# Changing a minibinder against an Atopomonas DUF7079 protein

The target is a DUF7079 domain-containing protein from Atopomonas.

Target sequence: MDDLLSPDEQIKIWAALSDAFLDTEVNYQHIAKQICDYPLPVLEHMFFTEVTPVCAANAFAVIPTVWAAFDEKWLAEEISKNLSKKRTVLGKIAGHIKLKFLRKYFAEEWQEIARAIEAERISRRP

Starting binder sequence: SEKLYKFLQFLLFIFHFLAHELERERYKKENGEISQREFKKIFKKIEPPPPKTEKEVAENALFYLSIILYNLKNQ

Co-folded model of the target and the binder:
């Protein structure tokens, strides 16, 4: 995680990226407008390693279909919990395997976000 | 035990992913191309509810395993 991001900036980015996991039609332009000022490598890292494990796991575990928006407090708490988790060697291996599946499964959503960010940056040029 | 519970949750994750993708490929043969996101809406109609207990984790894993095995049998 980039130490230069404030907690409020982290929450803003997490919430924007989480919109890609809603069961409604995703508005990628709206996502992009909120976060286009941050570097794509940082956003990609946050998407796949921080947001996706929390938001994709809801398909298996816990919460009903998320129609409108993820609760920001819940999202920040779950992501922070995952980031602070200490893992054994076996747990790290399992996490790596899960990340490989998640990257394949949600690659299209990330590409749509990245394309929308680049389009937003172009539209903002003087 | 906690080790067993975590192992079952990992199996559930893997079996769910594989079952979803195998069913999507079967669907595409009859209906044409469909994205993972769009197929999720169809697949969700037959999915069991999220598990609350270790027993339910195992039962859901078996549900997805049965779908995997059906697809392998019918290839």
């Amino acid at each position: 995680m980039d130490d230069l991001l404030s907690p409020d900036e982290q929450i803003k980015i997490w919430a924007a990226l989480s919109d890609a996991f809603l069961d409604t039609e995703v508005n990628y332009q709206h996502i992009a407008k909120q976060i286009c000022d941050y570097p794509l490598p940082v956003l990609e890292h946050m998407f796949f390693t921080e947001v996706t494990p929390v938001c994709a796991a809801n398909a298996f575990a816990v919460i009903p279909t998320v129609w409108a928006a993820f609760d920001e407090k819940w999202l920040a708490e779950e992501i922070s919990k995952n980031l602070s988790k200490k893992r054994t060697v076996l747990g790290k291996i399992a996490g790596h395997i899960k990340l490989k599946f998640l990257r394949k499964y949600f690659a299209e959503e990330w590409q749509e976000i990245a394309r929308a960010i680049e389009a937003e940056r172009i539209s903002r040029r003087p | 035990s906690e080790k067993l519970y975590k192992f079952l949750q990992f199996l559930l994750f893997i079996f769910h992913f594989l079952a979803h993708e195998l069913e999507r490929e079967r669907y595409k043969k009859e209906n044409g191309e469909i994205s993972q996101r769009e197929f999720k809406k169809i697949f969700k109609k037959i999915e069991p509810p999220p598990p609350k207990t270790e027993k339910e984790v195992a039962e859901n894993a078996l549900f997805y395993l049965s779908i995997i095995l059906y697809n392998l049998k019918n290839q």

All structures and binding outcomes here are a computational model's predictions, not measurements.

## 1. F10→V

The change F10→V, in the binder's first helix, is predicted to be damaging relative to the starting design, which is the first baseline. The model cannot place either design on the target with confidence, so there are no reliable contacts to compare. Valine offers less nonpolar surface than phenylalanine and is less at home in a helix, and either property could contribute. The change is dropped.

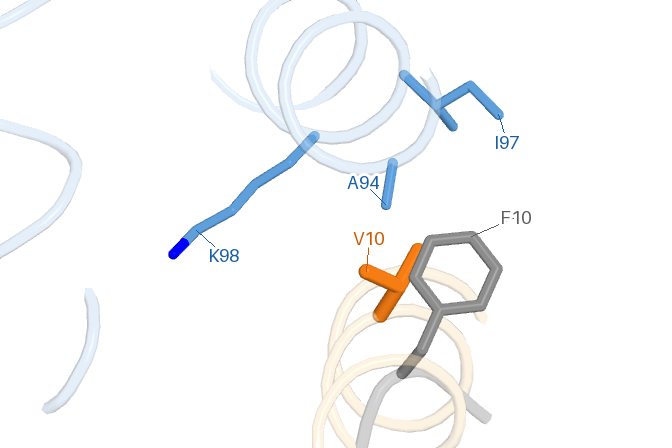
The binder's F10→V, with the old side chain in gray, the new one in orange, and target residues A94, I97 and K98 in blue. Throughout, dashed lines are the polar contacts of just the one model drawn; the text goes by what most predictions agree on, which may be fewer bonds.

## 2. I14→P/K41→Y

With I14→P in its first helix and K41→Y in its second, the binder is less likely to bind, by the model. Its position on the target remains uncertain. Proline lacks the backbone NH that a helical hydrogen bond needs, which makes it a natural suspect. However, tyrosine also replaces a positive charge with an aromatic ring, and the two effects cannot be separated. Neither change is kept.

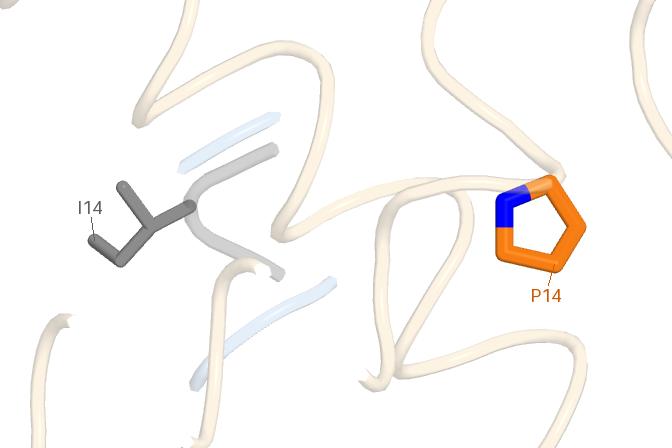
The binder's I14→P, with the old binder laid onto the new pose and no target residue near enough to draw.

## 3. F13→L/I14→V

The neighboring first-helix changes F13→L/I14→V are predicted to be tolerated, leaving the candidate about level with the baseline. Both side chains become smaller while staying hydrophobic, so their chemistry shifts only modestly. No dependable binding arrangement appears, and the starting design remains the baseline.

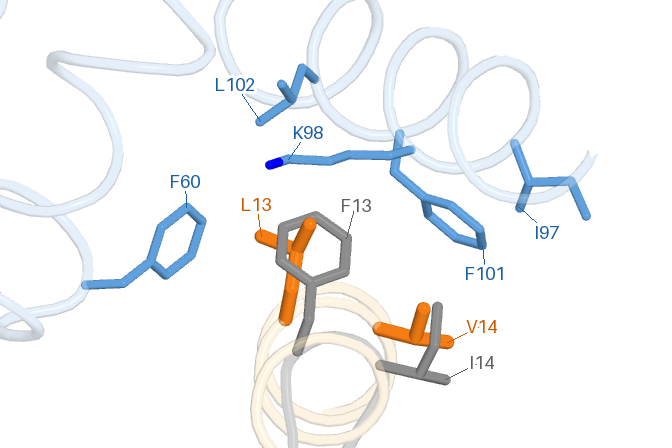
The binder's F13→L/I14→V with target residues F60, I97, K98, F101 and L102.

## 4. K40→P

Putting K40→P into the binder's second helix makes it less likely to bind, by the model. A flexible, positively charged side chain gives way to a ring that constrains the backbone. Distortion of the helix and loss of the charge are both plausible causes, but without a trustworthy interface neither can be confirmed. The binder keeps K40.

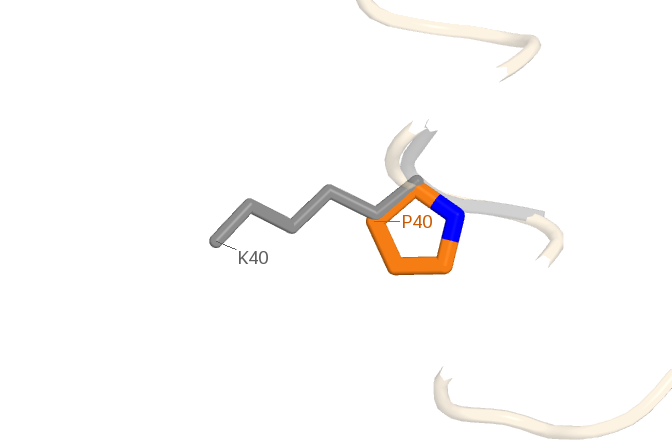
The binder's K40→P, shown by superimposing the old binder on the new pose, with no target residue in drawing range.

## 5. I14→V/F17→L

This candidate carries I14→V/F17→L, about a turn apart in the binder's first helix, and the pair is predicted to be damaging. Residues at this spacing point roughly the same way, so the changes trim the same hydrophobic face and remove an aromatic ring from it. That may leave less surface to bury, although the modelled complex is too uncertain to show it. The baseline stands.

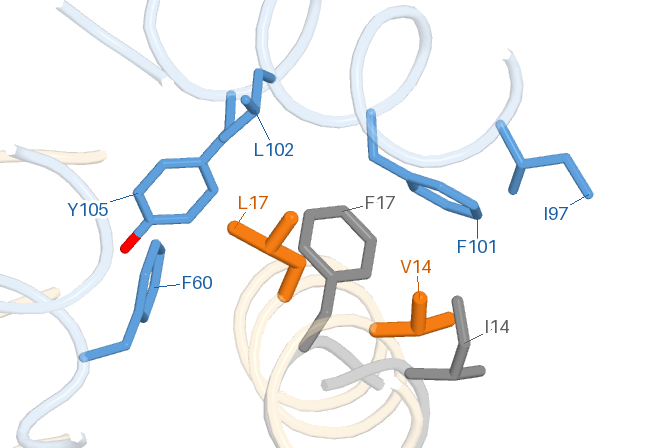
The binder's I14→V/F17→L alongside target residues F60, I97, F101, L102 and Y105.

## 6. S35→N

S35→N, in the loop leading into the binder's second helix, leaves the design less likely to bind, by the model. Both residues are polar and uncharged, but asparagine is larger and places its hydrogen-bonding groups differently, which can matter where a helix begins. No reliable contacts explain the result, and the serine stays.

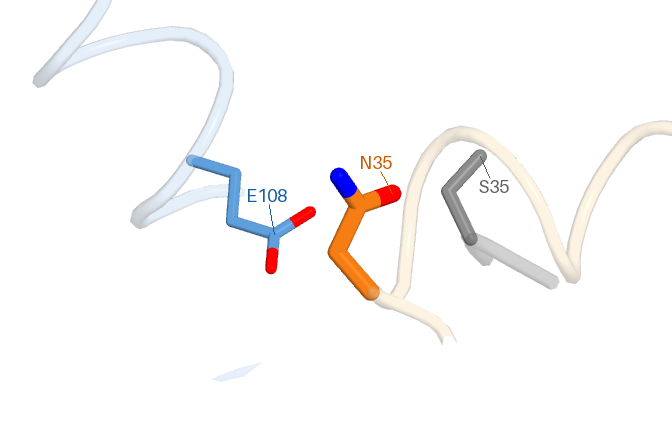
The binder's S35→N near target residue E108.

## 7. F13→W/I14→E

Together, F13→W/I14→E in the binder's first helix are predicted to be damaging. One change enlarges an aromatic side chain, and the other puts a negative charge into a hydrophobic stretch. Crowding or the cost of shielding a carboxylate from water could be responsible. The candidate has no settled placement and does not isolate either change, and both are discarded.

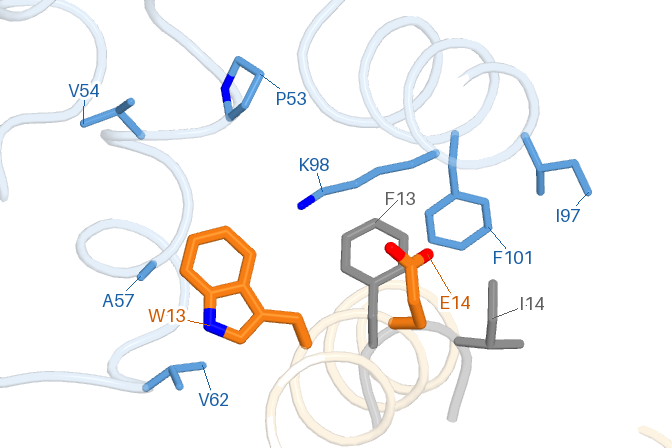
The binder's F13→W/I14→E with target residues including V62, I97, K98 and F101.

## 8. R37→W

By the model, R37→W in the second helix gives a binder that is less likely to bind. Tryptophan replaces a long, flexible, positive side chain with a broad, rigid and largely nonpolar one. Such a ring needs a suitably shaped space, and it may not find one here, though the docking is too doubtful to tell. The baseline is unchanged.

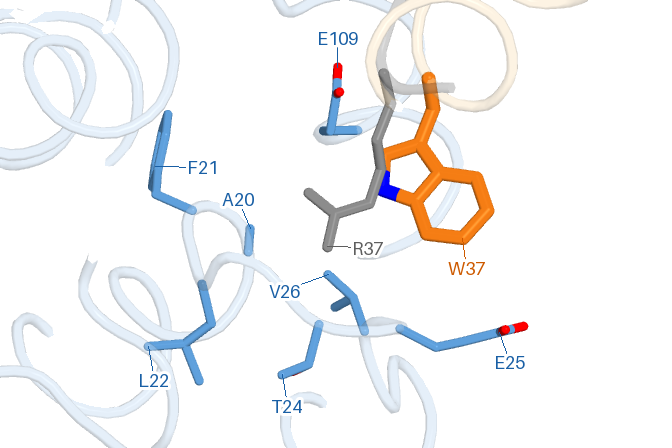
The binder's R37→W with target residues including F21, L22, E25, V26 and E109.

## 9. I14→V

On its own, I14→V in the binder's first helix is predicted to be tolerated. Valine is one carbon smaller than isoleucine and keeps its branched, hydrophobic character. The candidate brings neither a gain nor a well-defined interface, so it is not adopted.

It does help in reading candidate 5. Since I14→V is neutral alone, the loss there probably comes from F17→L or from the way the two changes combine.

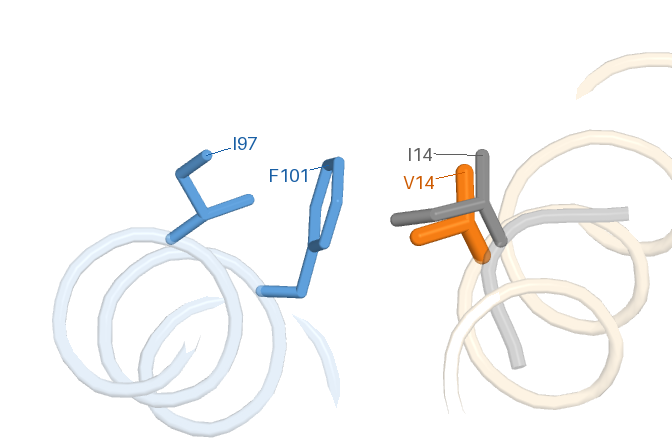
The binder's I14→V beside target residues I97 and F101.

## 10. F17→Q/Q36→Y

Combining F17→Q in the binder's first helix with Q36→Y in its second is predicted to be damaging. Position 17 trades an aromatic ring for a polar amide, while position 36 makes roughly the opposite exchange. There are no dependable contacts before or after, and the loss cannot be assigned to either site. Both original residues stay.

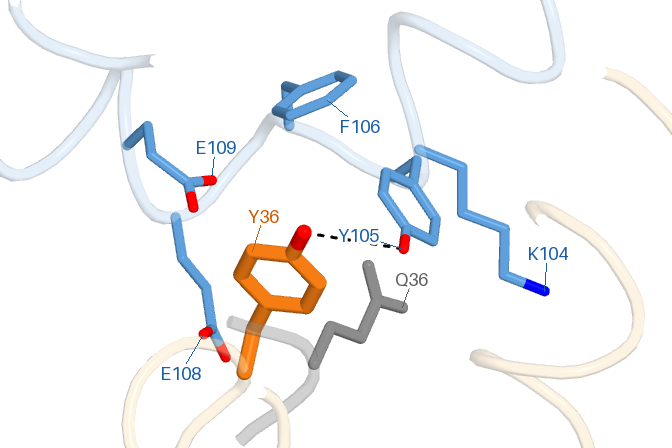
The binder's Q36→Y with target residues K104, Y105, F106, E108 and E109.

## 11. F13→E/F17→L

A binder carrying F13→E/F17→L in its first helix is less likely to bind, by the model. Aromatic rings disappear from successive turns, and one is replaced by a charged group. F17→L was also part of an earlier losing pair, so the glutamate need not be the whole cause. The complex remains unresolved, and the candidate is set aside.

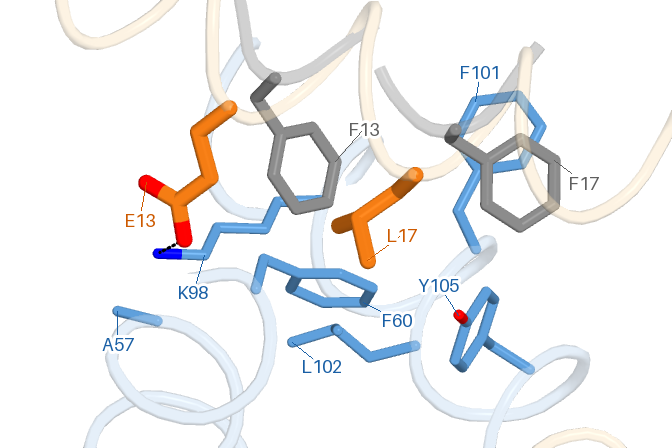
The binder's F13→E/F17→L with target residues A57, F60, K98, F101, L102 and Y105.

## 12. F13→G/F17→A

F13→G/F17→A, at the same two binder positions, is predicted to be damaging. Almost all the side-chain bulk at these sites is removed, and glycine also tends to loosen a helix. A smaller hydrophobic face or a less stable helix would each fit the outcome, though no credible interface is available to check against. The baseline keeps both phenylalanines.

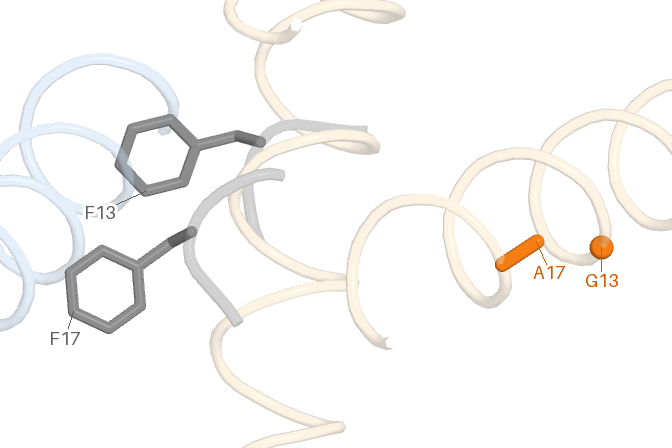
The binder's F13→G/F17→A, with the old binder overlaid on the new pose and no target residue close enough to show.

## 13. K44→R

K44→R in the binder's second helix leaves it about as likely to bind as the baseline, by the model. Lysine and arginine both carry a positive charge at the end of a long side chain, which may be why the exchange matters little. The binder's placement is still uncertain, and the lysine is retained.

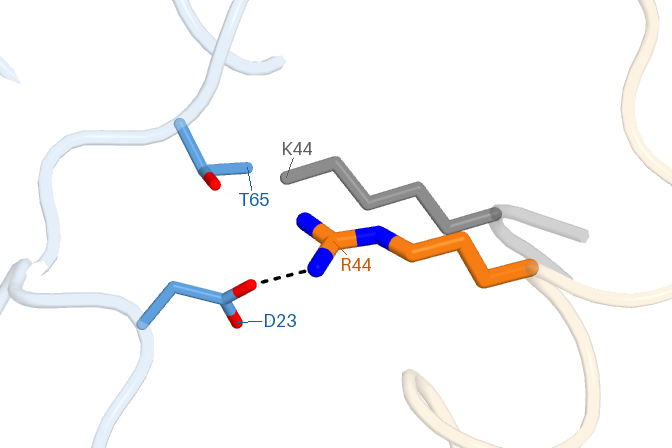
The binder's K44→R with target residues D23 and T65.

## 14. F17→Y

The single change F17→Y in the binder's first helix is predicted to be damaging. Tyrosine keeps the ring and adds a hydroxyl at its tip, so aromatic character alone does not satisfy this position. The extra length may fit poorly, or the hydroxyl may lack a partner, but there are no firm contacts to support either idea. The change is not kept.

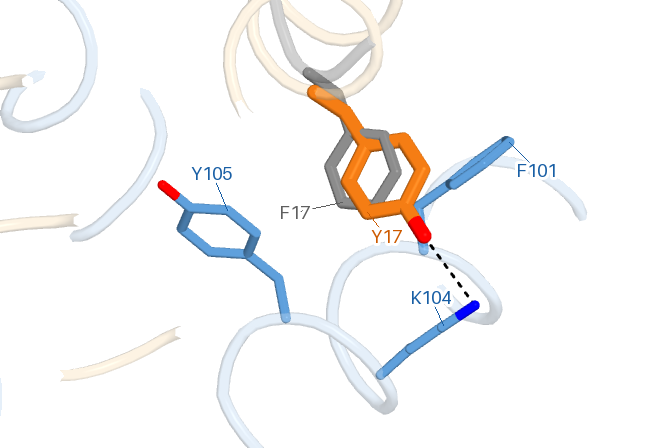
The binder's F17→Y near target residues F101, K104 and Y105.

## 15. R37→I

With R37→I in its second helix, the binder is far more likely to bind, by the model, and this candidate becomes the baseline. Where the arginine version had no reliable placement, there is now a defined interface. The binder's I37 rests against target residues E108 and E109, and its backbone forms a hydrogen bond to E108.

A hydrophobic residue beside glutamates can seem odd, but glutamate has a short nonpolar stem below its charged tip, and compact isoleucine may fit against it. Removing the positive charge is unlikely to be the whole explanation, because R37→W also removed it and fared worse. Size and shape probably matter. Since the hydrogen bond uses the binder's backbone, isoleucine could help it only indirectly, perhaps by allowing a close approach.

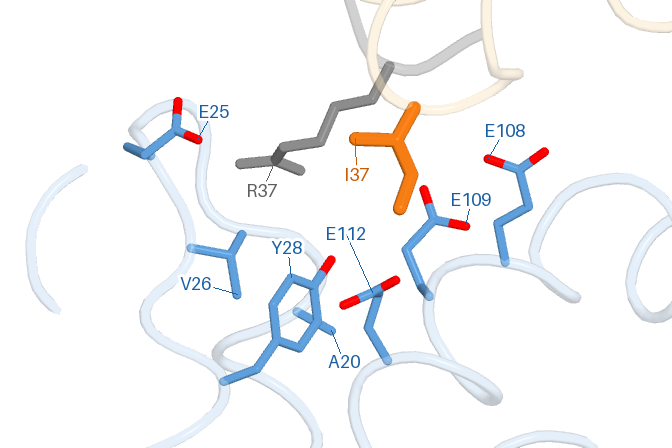
The binder's R37→I with target residues including E25, Y28, E108, E109 and E112.

## 16. F10→I/K40→L

F10→I in the binder's first helix and K40→L in its second are together predicted to be severely damaging. In the baseline, the binder's F10 lies against target A94 and I97. The binder's K40 lies along target Y105, hydrogen-bonds to that residue's backbone and forms a salt bridge with target E109. After the changes, the model can no longer place the binder confidently.

Leucine can offer nonpolar contact, but it has no amino group to make the hydrogen bond or salt bridge. Isoleucine, meanwhile, lacks the reach and flat face of phenylalanine. Either loss could matter, and this pair does not separate them. The baseline remains the R37→I design.

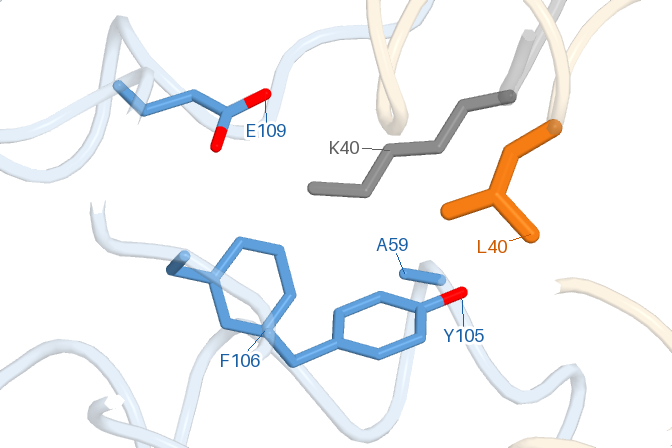
The binder's K40→L with target residues A59, Y105, F106 and E109.

## 17. F17→H/H20→F

The first-helix pair F17→H/H20→F is predicted to be advantageous, and both changes join R37→I in the baseline. The binder's F17 touched target F101, K104 and Y105, whereas H17 keeps F101 and Y105 and gives up K104. At binder position 20, phenylalanine meets target Y105, as histidine did. Elsewhere, the binder's F10 gains contact with target K98, and its H16 with target Y105.

In effect, the more hydrophobic ring moves one turn along the helix. It may cover target Y105 better there, while the smaller, still flat histidine may let the helix settle differently. Neither change can take the credit alone. Every earlier candidate that replaced F17 lost ground, though on a different baseline, so H17 should not be assumed to help without F20.

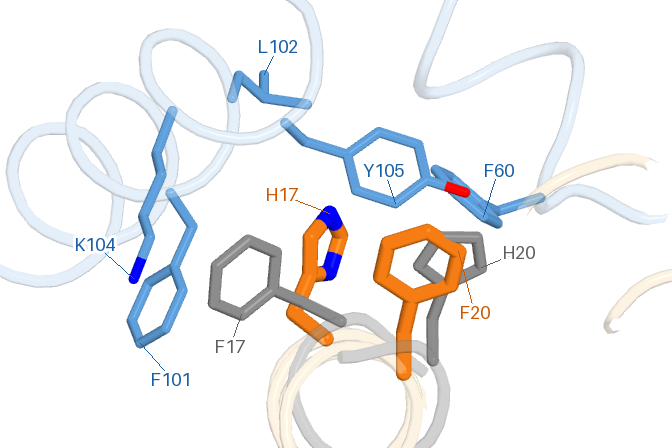
The binder's F17→H/H20→F with target residues F60, F101, L102, K104 and Y105.

## 18. H16→F

H16→F in the binder's first helix makes it more likely to bind, by the model, and is carried into the baseline. The histidine touched target F60 and Y105, while the phenylalanine lies against Y105 alone, so the list of partners does not explain the gain. One possibility is that a nonpolar ring is easier to bury beside the tyrosine than histidine, whose nitrogens prefer water or a hydrogen-bond partner.

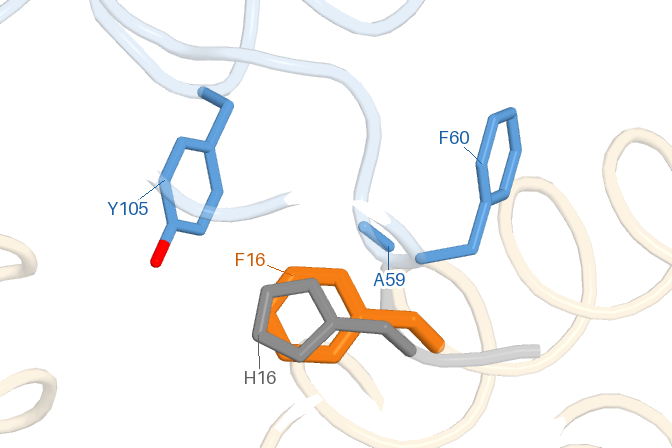
The binder's H16→F beside target residues A59, F60 and Y105.

## 19. E21→D

E21→D, also in the binder's first helix, is predicted to be tolerated, with no clear gain or loss. The glutamate only grazes target K104, whereas the shorter aspartate forms a salt bridge with it. Charged groups give up some contact with water when they pair, and aspartate suits a helix less well than glutamate, so those costs may cancel the benefit. The baseline keeps E21.

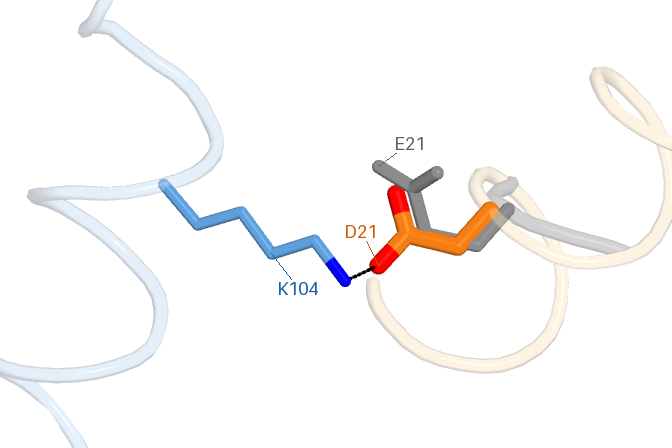
The binder's E21→D with target residue K104.

## The final design and what the target favors

The best design is candidate 18, which carries H16→F/F17→H/H20→F/R37→I. By the model, it is far more likely to bind than the starting design, and its interface is predicted with confidence.

Final binder sequence: SEKLYKFLQFLLFIFFHLAFELERERYKKENGEISQIEFKKIFKKIEPPPPKTEKEVAENALFYLSIILYNLKNQ

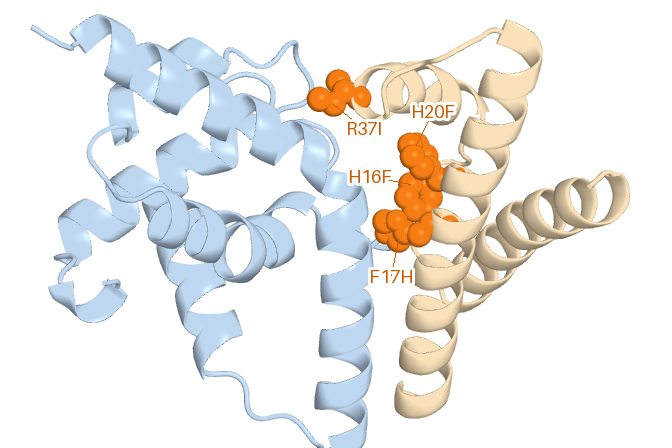
The whole final complex, with the target in pale blue, the binder in pale orange and the side chains that differ from the start as orange spheres.

The predictions favor a binder whose first helix presents a broad, ring-rich hydrophobic face to the target's helical surface from A94 to Y105. The binder's F10 covers target A94, I97 and K98, its F13 meets target K98, F101 and L102, and its I14 adds to the contact with F101. The binder's F16, H17 and F20 gather around target Y105, with H17 also reaching F101. Phenylalanine is favored over histidine at position 16 in its own right, while H17 and F20 are supported only as a pair. The binder's L12 and loop residue P51 touch target F60, although neither was varied.

On the second helix, the predictions favor a compact hydrophobic residue at position 37, where isoleucine lies against target E108 and E109 and does much better than arginine or tryptophan. The binder's neighboring Q36 contacts target Y105 and E108 and makes a backbone hydrogen bond to E108. Further along, positive side chains match the target's acidic ones: binder K40 pairs with target E109 and hydrogen-bonds to the Y105 backbone, while binder K41 and K44 pair with target loop residues E25 and D23, respectively.

The predictions disfavor the candidates that put proline in a helix, put glutamate or very small residues on the hydrophobic face, or replace F10 or K40, although much of that evidence comes from paired changes or uncertain complexes. F10→V, F17→Y, S35→N and R37→W are each predicted to be damaging alone in the starting design, while I14→V, K44→R and E21→D offer no predicted gain where tried. Overall, the model favors rings around target F101 and Y105, isoleucine at binder position 37, and lysines facing the target's acidic patch.